Substitutions in a nanobody designed against a Pseudomonas PqqD family protein

The nanobody covers a surface of its target, a PqqD family protein from Pseudomonas, where beta strands lie beside a helix. The strands offer backbone groups for hydrogen bonding, nonpolar side chains form a patch between strand and helix, and each side of the site carries an aspartate.

Target sequence: MPHLAANSHVIRSPELIATEMDGDIVMMHVRSGQYFGISGVGPRLWALLERPMTIEQMTNTIVSEYKVDEQTCRGDILIFVQALLDQGAAQII

Starting nanobody (VHH, 124 residues): DVQLVESGGGLVQPGGSLRLSCAASGFTFSRYNLGWFRQAPGKEREFIGAISSDGSKTYYAVSEKGRFTISRDNSKNTLYLQMNSLRPEDTAVYYCAAVPAGFIVTIENSYLYWGQGTLVTVSS

Predicted structure:
Amino acid sequence: MPHLAANSHVIRSPELIATEMDGDIVMMHVRSGQYFGISGVGPRLWALLERPMTIEQMTNTIVSEYKVDEQTCRGDILIFVQALLDQGAAQII
Amino acid sequence: DVQLVESGGGLVQPGGSLRLSCAASGFTFSRYNLGWFRQAPGKEREFIGAISSDGSKTYYAVSEKGRFTISRDNSKNTLYLQMNSLRPEDTAVYYCAAVPAGFIVTIENSYLYWGQGTLVTVSS
């Protein structure tokens, strides 16, 4: 199970196919065909992970674009990114 | 360790009501959306409904059409399902599950944590 450190850089895994559906993103593992979906702020976070990002960089971007409390935002991003790592949708580099 | 524990299942007559509870521990409950699923014998598990992390939005499968009400109490780390007008086809094992904010709540594979289930039997 990958674990995040404060300075970990995270990027999308290349092993998923992602399709946008009415502002949501549905992601499918190429080999297994299993899928899941992201919505709300999730698609924006997914877009940020097109290149390597730390949690702090993602947090700074989201608070600059949305009216959200920074500490709440950081916690939610950390949980979201860890879930992507656990599902193999993202990787630490 | 993360735990989700369902309770409140049992035998009920058609037309009756039950309230299920799901007690959560081991994670920051208020940062997760929560869902209810059920699995009837011989069938695939199906989505019943979900509630957002702060309780401000609820989502219901079209098939239940207002018979079920989902609520949560973040101060008690507990999710609830109120089921009314129960029918024999509602007989199933009922599961609670948790998914982080930012994921689609109607997709089963999005959910990270699952309870063990509680059996509801609707029979005369």
């Amino acid at each position: 199970m990958p674990h995040l450190a404060a300075n970990s850089h995270v990027i999308r895994s290349p092993e998923l196919i992602a399709t946008e559906m009415d502002g949501d993103i549905v992601m499918m593992h190429v080999r297994s065909g299993q899928y899941f979906g992201i919505s709300g702020v999730g698609p924006r976070l997914w877009a940020l992970l097109e290149r390597p990002m730390t949690i702090e960089q993602m947090t700074n971007t989201i608070v600059s674009e949305y009216k959200v409390d920074e500490q709440t935002c950081r916690g939610d991003i950390l949980i979201f990114v860890q879930a992507l790592l656990d599902q193999g949708a993202a990787q630490i580099i | 360790d993360v735990q989700l524990v369902e309770s409140g299942g049992g035998l009920v007559q058609p037309g009756g009501s039950l309230r299920l509870s799901c007690a959560a521990s081991g994670f920051t409950f208020s940062r997760y959306n929560l869902g209810w699923f059920r699995q009837a014998p011989g069938k695939e598990r199906e989505f019943i409904g979900a509630i957002s992390s702060d309780g401000s939005k609820t989502y219901y499968a079209v098939s239940e059409k207002g018979r079920f009400t989902i609520s949560r109490d973040n101060s008690k780390n507990t999710l609830y399902l109120q089921m009314n007008s129960l029918r024999p086809e509602d007989t199933a094992v009922y599961y609670c599950a948790a998914v982080p904010a930012g994921f689609i709540v109607t997709i089963e594979n999005s959910y990270l944590y699952w309870g063990q289930g509680t059996l509801v039997t609707v029979s005369s």

Residues are numbered sequentially along each chain, without an antibody numbering scheme. All structures and binding effects described here are computed, and none was measured experimentally.

In the starting design, R31 and Y32 of CDR1 and P100 of CDR3 rest against the target helix around I79. Further along CDR3, F103 occupies the nonpolar patch, while G102, I104, N109 and S110 form hydrogen bonds with the target backbone at Y35, G37 and S39. Each variant is made from, and compared with, the best design so far, called the reference.

1. F103->Y has a strongly negative predicted effect. In the reference, the binder's phenylalanine lies among target F36, I38, F80, A83 and L84, whereas the tyrosine variant cannot be placed reliably on the target. Tyrosine adds only a hydroxyl, but these nonpolar side chains probably offer it neither room nor a hydrogen-bonding partner.

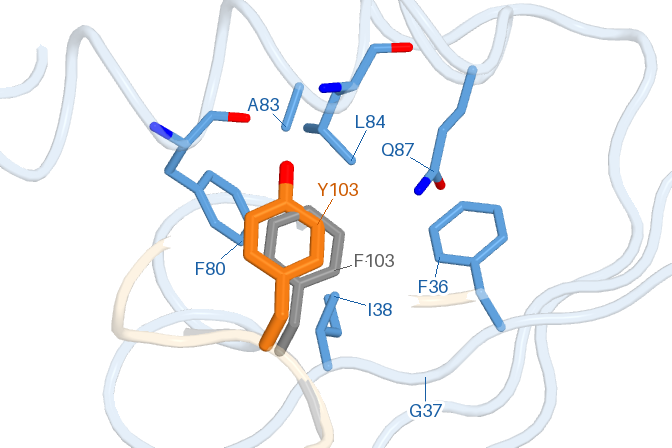
F103->Y overlaid on the reference pose, with the old side chain in gray, the new one in orange and target residues, including F36, I38 and F80, in blue. Here and below, any dashes link polar atoms that lie close in one sampled model; a bond that most other predictions lack is treated as absent in the text.

2. With F103->R, predicted affinity decreases sharply. A flexible, charged side chain replaces the ring in the same nonpolar patch, and no dependable binding mode emerges. The likely costs are the loss of aromatic packing and the burial of a charge without a partner.

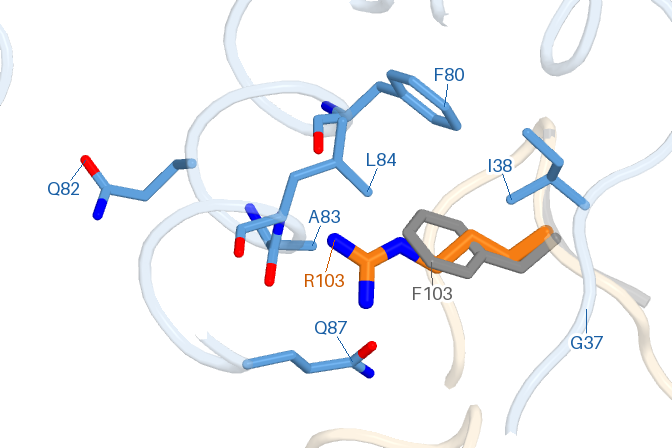
F103->R overlaid on the reference pose, near target I38, F80, A83 and L84.

3. I107->G gives a much poorer predicted binder. The CDR3 isoleucine rests against target Y35 and F36, and without it the position of the nanobody becomes uncertain. Glycine leaves nothing to cover these aromatic residues and may also loosen the loop.

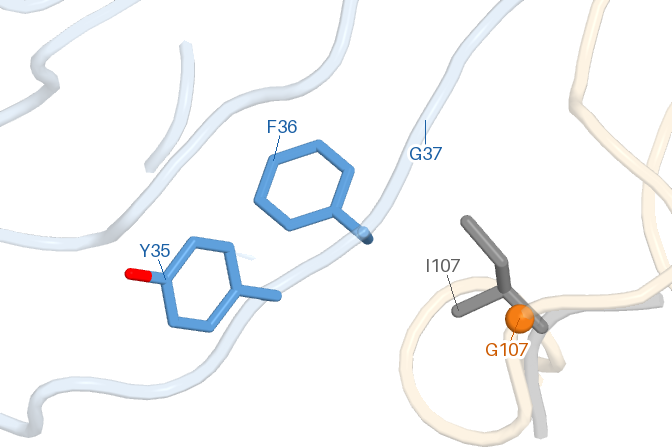
I107->G beside target Y35, F36 and G37.

4. A101->V ranks higher, and this variant becomes the reference. Both alanine and valine at this CDR3 position only graze target F80, so the contacts do not explain the gain. One possibility is that the branched side chain steadies the loop.

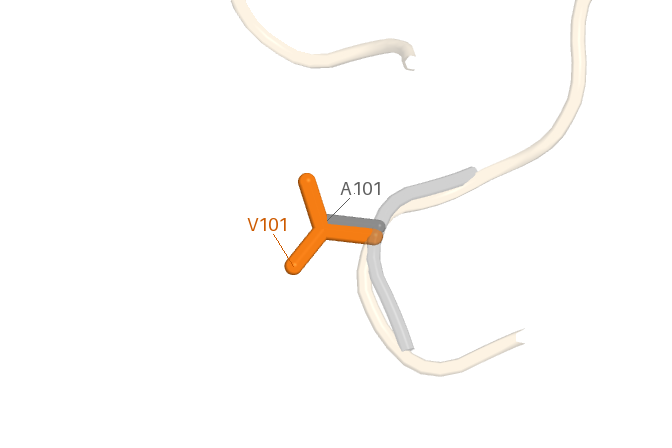
A101->V, with no target residue near enough to be drawn.

5. The predicted effect of I104->F is strongly negative. The isoleucine fits against target D24, G37, I38 and S39 while its backbone hydrogen-bonds to that of G37. With phenylalanine, the complex is no longer modelled with confidence, perhaps because a rigid ring is hard to accommodate so close to the paired backbones.

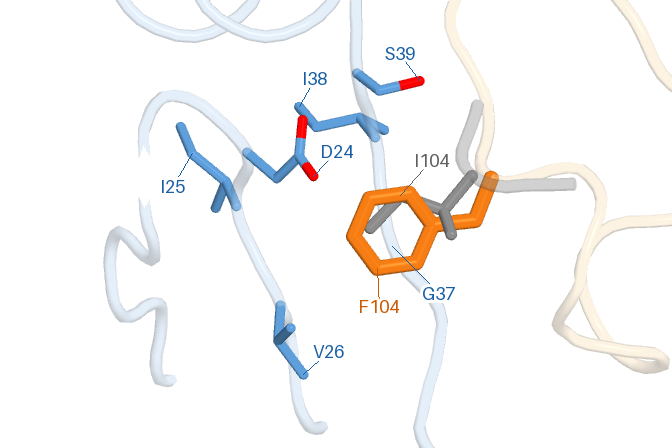
I104->F with target D24, V26, G37, I38 and S39.

6. S110->Y ranks far lower than the reference. The small CDR3 serine forms a hydrogen bond to the backbone of target G37, and the tyrosine variant finds no well-defined placement. Although both residues have a hydroxyl, tyrosine holds it at the end of a bulky ring that probably crowds the strand.

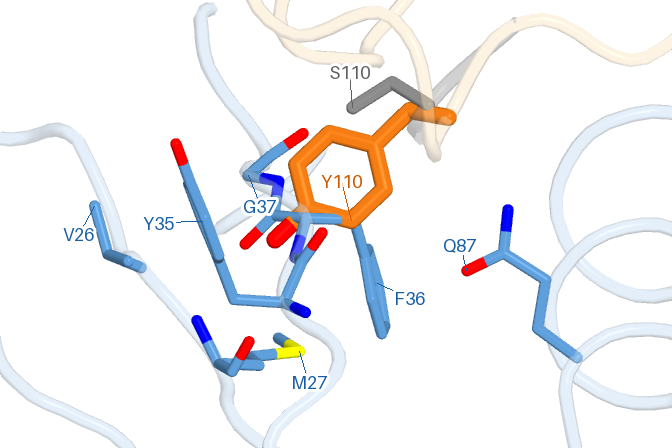
S110->Y superimposed on the reference pose, near target Y35, F36, G37 and Q87.

7. When I104->R and N109->G are made together, predicted affinity increases greatly, and both pass into the reference. Binder R104 keeps the backbone hydrogen bond to target G37, still lies against G37 and I38, and adds a salt bridge to D24. Position 109 gives up hydrogen bonds to target Y35 and Q87, leaving only glancing contacts, while binder I107 gains packing against target V26. Pairing a positive charge with D24 is a plausible source of the gain, but this variant cannot separate the two substitutions.

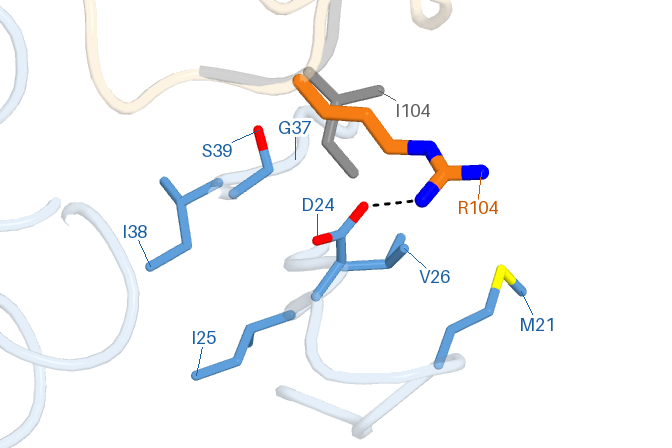
I104->R with target M21, D24, G37 and I38.

8. G109->A yields a far poorer predicted binder. The glycine brushes target Y35, F36 and Q87, and the alanine brushes only Y35. Such faint contacts hardly account for the size of the effect. The loop may now favor a shape most accessible to glycine, and alanine lacks the polar side chain that could have compensated in the earlier asparagine.

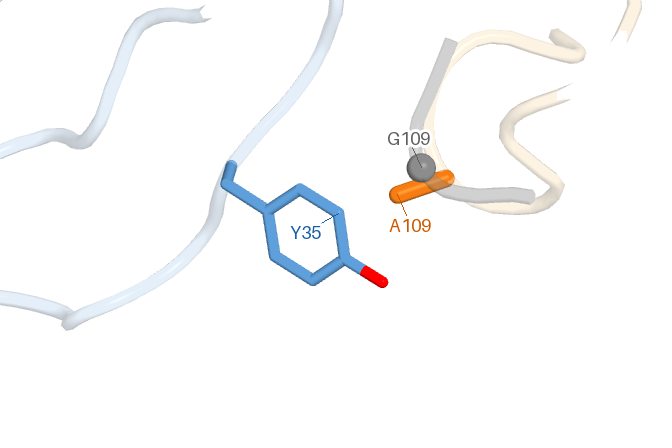
G109->A next to target Y35.

9. Predicted affinity decreases steeply with S110->N. The asparagine still hydrogen-bonds to the backbone of target G37 and even adds packing against F36. Elsewhere, however, binder F103 loses its backbone hydrogen bond to target S39, and binder I107 and L112 lose their packing against target V26 and A83, respectively. The larger residue appears to keep its own bond by displacing the rest of CDR3.

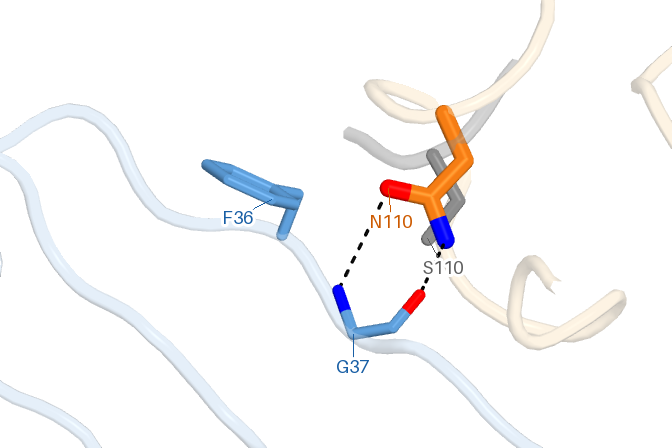
S110->N beside target F36 and G37.

10. S110->R also has a large negative predicted effect. In place of the serine's defined hydrogen bond to target G37, there is no trustworthy arrangement of the two proteins. As with tyrosine and asparagine, the side chain is probably too large for a position so near the target backbone.

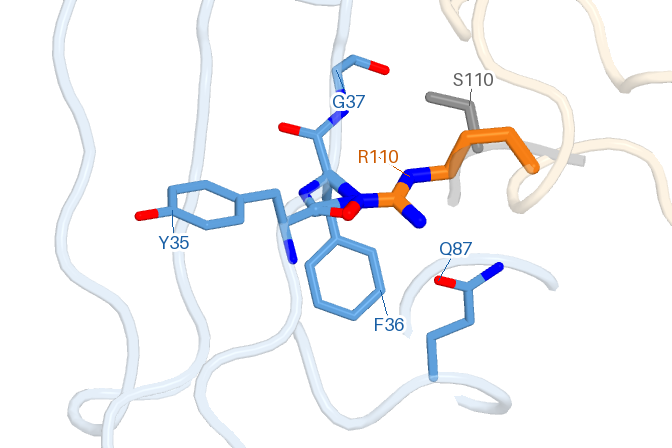
S110->R with target Y35, F36, G37 and Q87.

11. R31->N ranks lower. In CDR1, the arginine lies along target G75 and I79, hydrogen-bonds to the backbone of T72 and forms a salt bridge with D76. Asparagine retains the I79 contact and makes a neutral hydrogen bond to D76, which binder V101 now also contacts. These interactions seem to replace only part of what the arginine's length and charge supply.

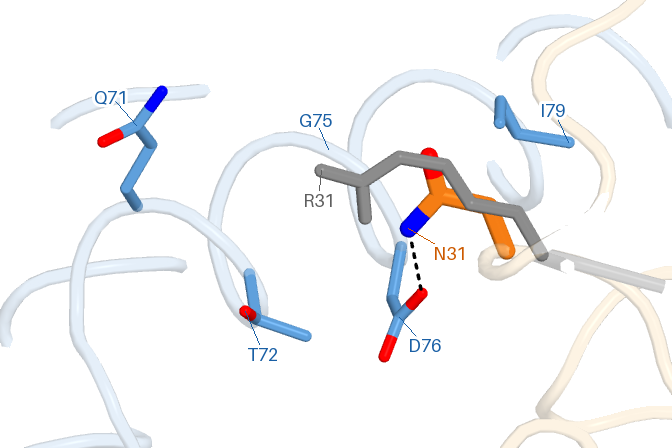
R31->N beside target T72, G75, D76 and I79.

12. Y32->N makes the nanobody a much poorer predicted binder. The CDR1 tyrosine leans on target I79, whereas asparagine has no consistent contact with the target. A broad ring can cover a nonpolar side chain on a helix, and the small amide apparently lacks the reach and surface to do so.

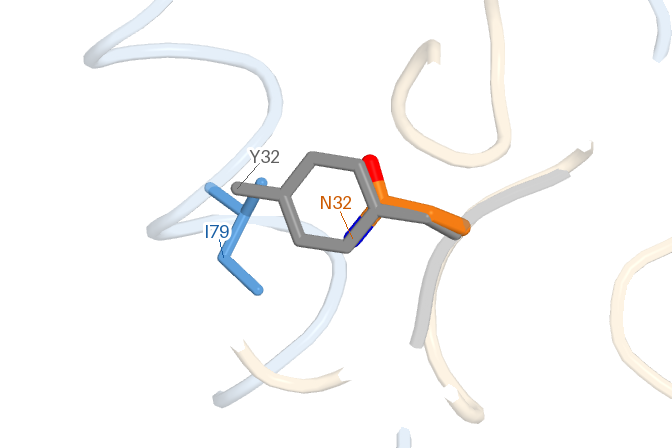
Y32->N next to target I79.

13. The variant carrying P100->L ranks far lower. The proline also sits against target I79, and with leucine the binding geometry is uncertain. Since leucine is nonpolar too, the loss suggests that proline's compact shape, or its restraint on the CDR3 backbone, matters here.

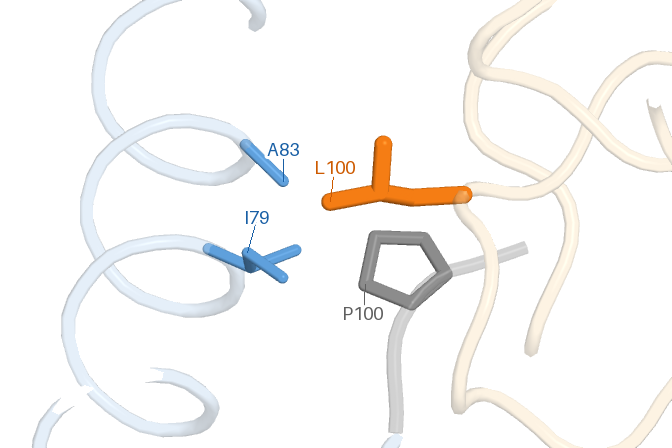
P100->L with target I79 and A83.

14. R31->L causes a large decrease in predicted affinity. Leucine preserves packing against target G75 and I79 but loses both the salt bridge to D76 and the hydrogen bond to T72. Binder V101 gains contact with target D76, and binder I107 loses it with target V26. Beside the milder loss with asparagine, this suggests that position 31 needs a polar partner for D76, preferably a charged one.

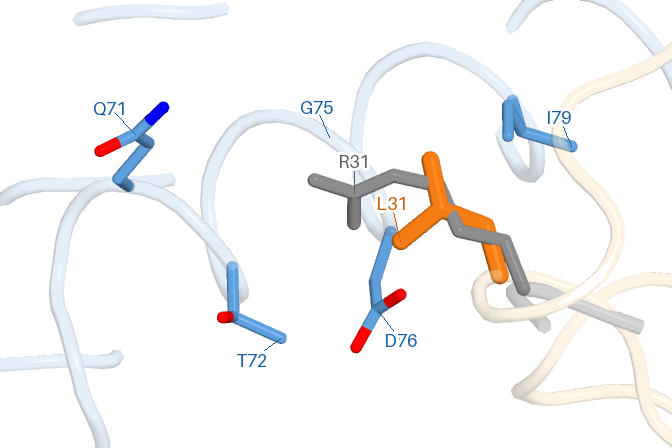
R31->L beside target T72, G75, D76 and I79.

15. For R104->L, the predicted effect is strongly negative. Leucine cannot form the arginine's salt bridge with target D24, and the variant has no convincing bound model. Because binder G109 is unchanged, the result supports a contribution from R104 itself. Charge may not be the whole explanation: the earlier isoleucine allowed a defined complex, possibly because its beta-branched shape suits backbone pairing better than leucine or phenylalanine does.

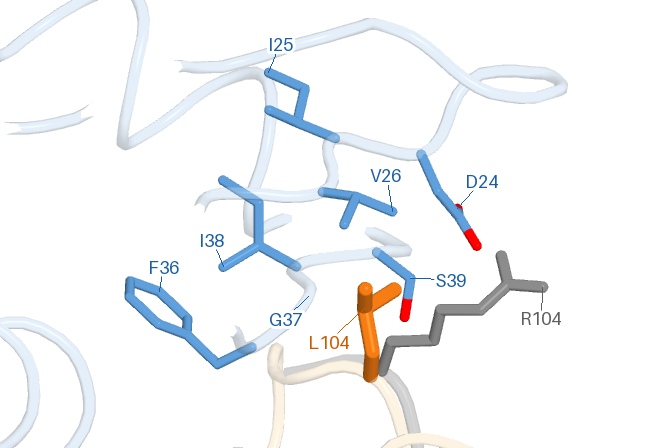
R104->L overlaid on the reference pose, near target D24, G37, I38 and S39.

16. L112->S ranks far higher and is carried forward in the new reference. The CDR3 leucine packs against target A83, which the serine scarcely reaches, so the contacts alone do not explain the improvement. A small polar residue may be better solvated here or may let the loop settle with less strain.

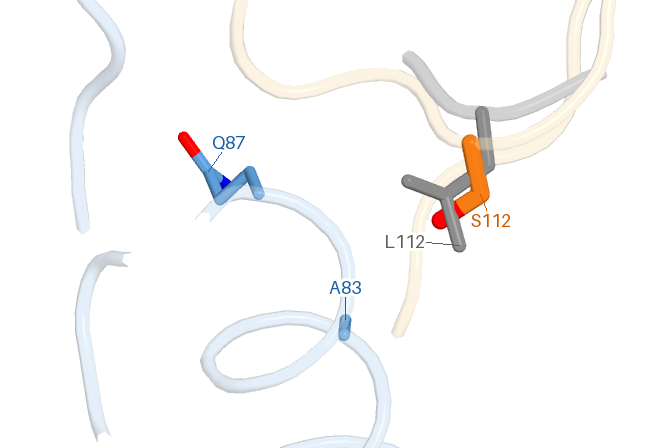
L112->S with target A83 and Q87.

17. S110->Q produces a far poorer predicted binder. Like asparagine, glutamine keeps the hydrogen bond to target G37 and adds contact with F36. Binder R104 gains packing against target D24, but binder F103 loses its packing against target F36 and its backbone bond to S39, and binder I107 parts from target V26. Extra bulk at position 110 again seems to disturb the neighboring interactions.

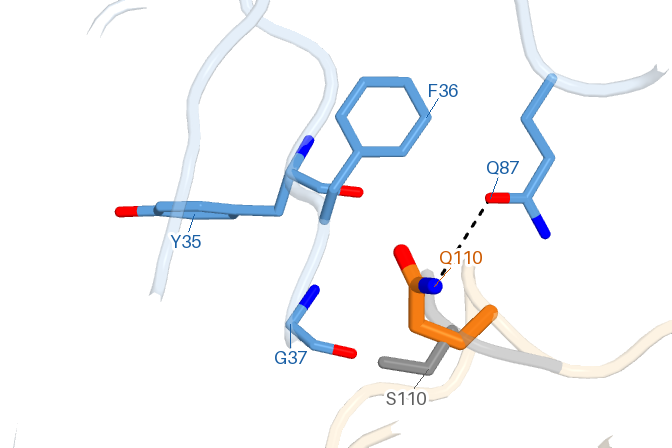
S110->Q near target Y35, F36, G37 and Q87.

18. Combining L34->M with S110->N greatly decreases predicted affinity. Neither leucine nor methionine at binder position 34, in CDR1, makes lasting contact with the target. N110 behaves as before, keeping the bond to target G37 and touching F36 while the binder's F103 bond to S39 and I107 contact with V26 disappear. Variant 9 makes S110->N the likely cause, and the separate effect of L34->M remains unknown.

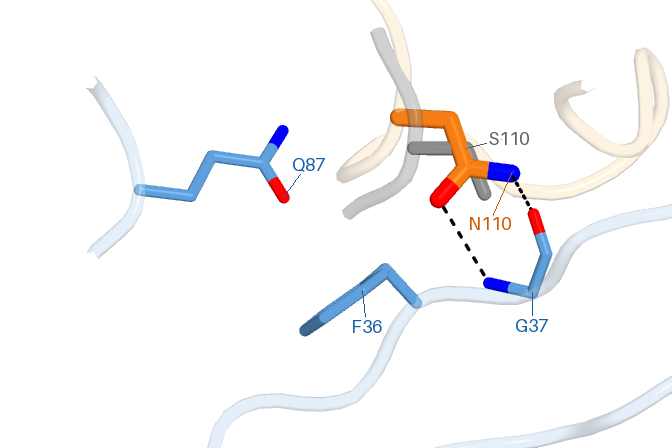
S110->N with target F36, G37 and Q87.

19. G102->S ranks far lower. The glycine's backbone hydrogen-bonds to that of target S39, and the serine variant cannot be positioned with any certainty. Even a small side chain may obstruct this close approach or disfavor the backbone angles that the loop requires.

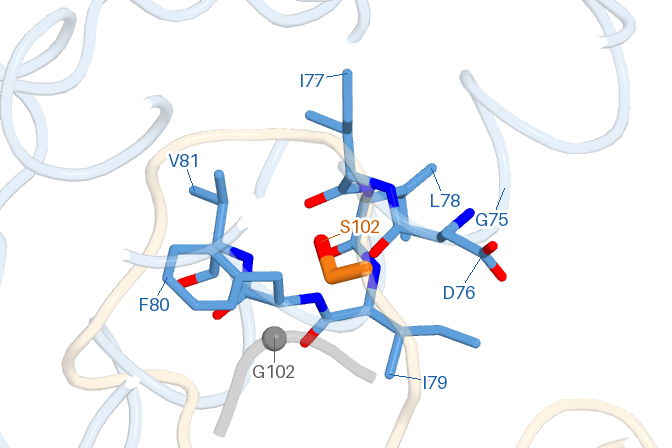
G102->S superimposed on the reference pose, near target D76, I79 and F80.

The best design overall is variant 16, which carries A101->V, I104->R, N109->G and L112->S. It ranks far higher than the starting design, and its interface is predicted with confidence.

Final nanobody: DVQLVESGGGLVQPGGSLRLSCAASGFTFSRYNLGWFRQAPGKEREFIGAISSDGSKTYYAVSEKGRFTISRDNSKNTLYLQMNSLRPEDTAVYYCAAVPVGFRVTIEGSYSYWGQGTLVTVSS

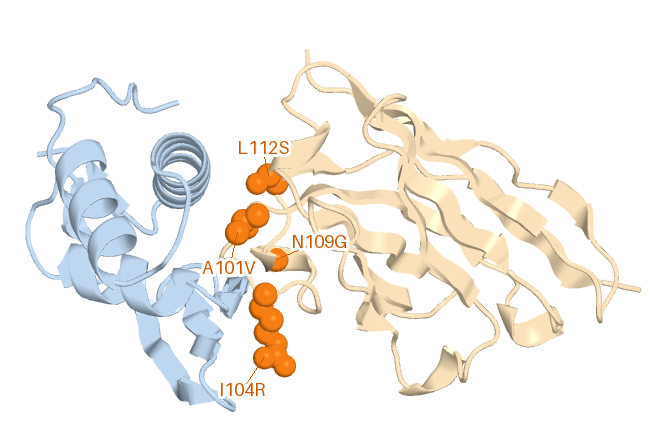
The whole final complex, with the target in pale blue, the binder in pale orange and the side chains that differ from the start as orange spheres.

Against this target, the predictions favor a CDR3 that follows the strand closely and places F103 in the nonpolar patch formed by target F36, I38, F80, A83 and L84. On either side of that ring, they favor glycine at 102 for backbone pairing with target S39, and arginine at 104, which pairs with target G37 and reaches D24. Binder I107 supplies nonpolar cover for target V26, Y35 and F36, and a small serine at 110 bonds to G37. On the helix, the preferred arrangement has binder R31 paired with target D76, and binder Y32 and P100 against target I79.

The predictions also favor valine at 101, glycine at 109 and serine at 112, although these binder residues make little direct contact. They argue against adding a hydroxyl or charge at 103, enlarging 102 or 110, placing alanine at 109, shortening 32 or 107, exchanging P100 for leucine, or removing the positive charge at 31 or 104.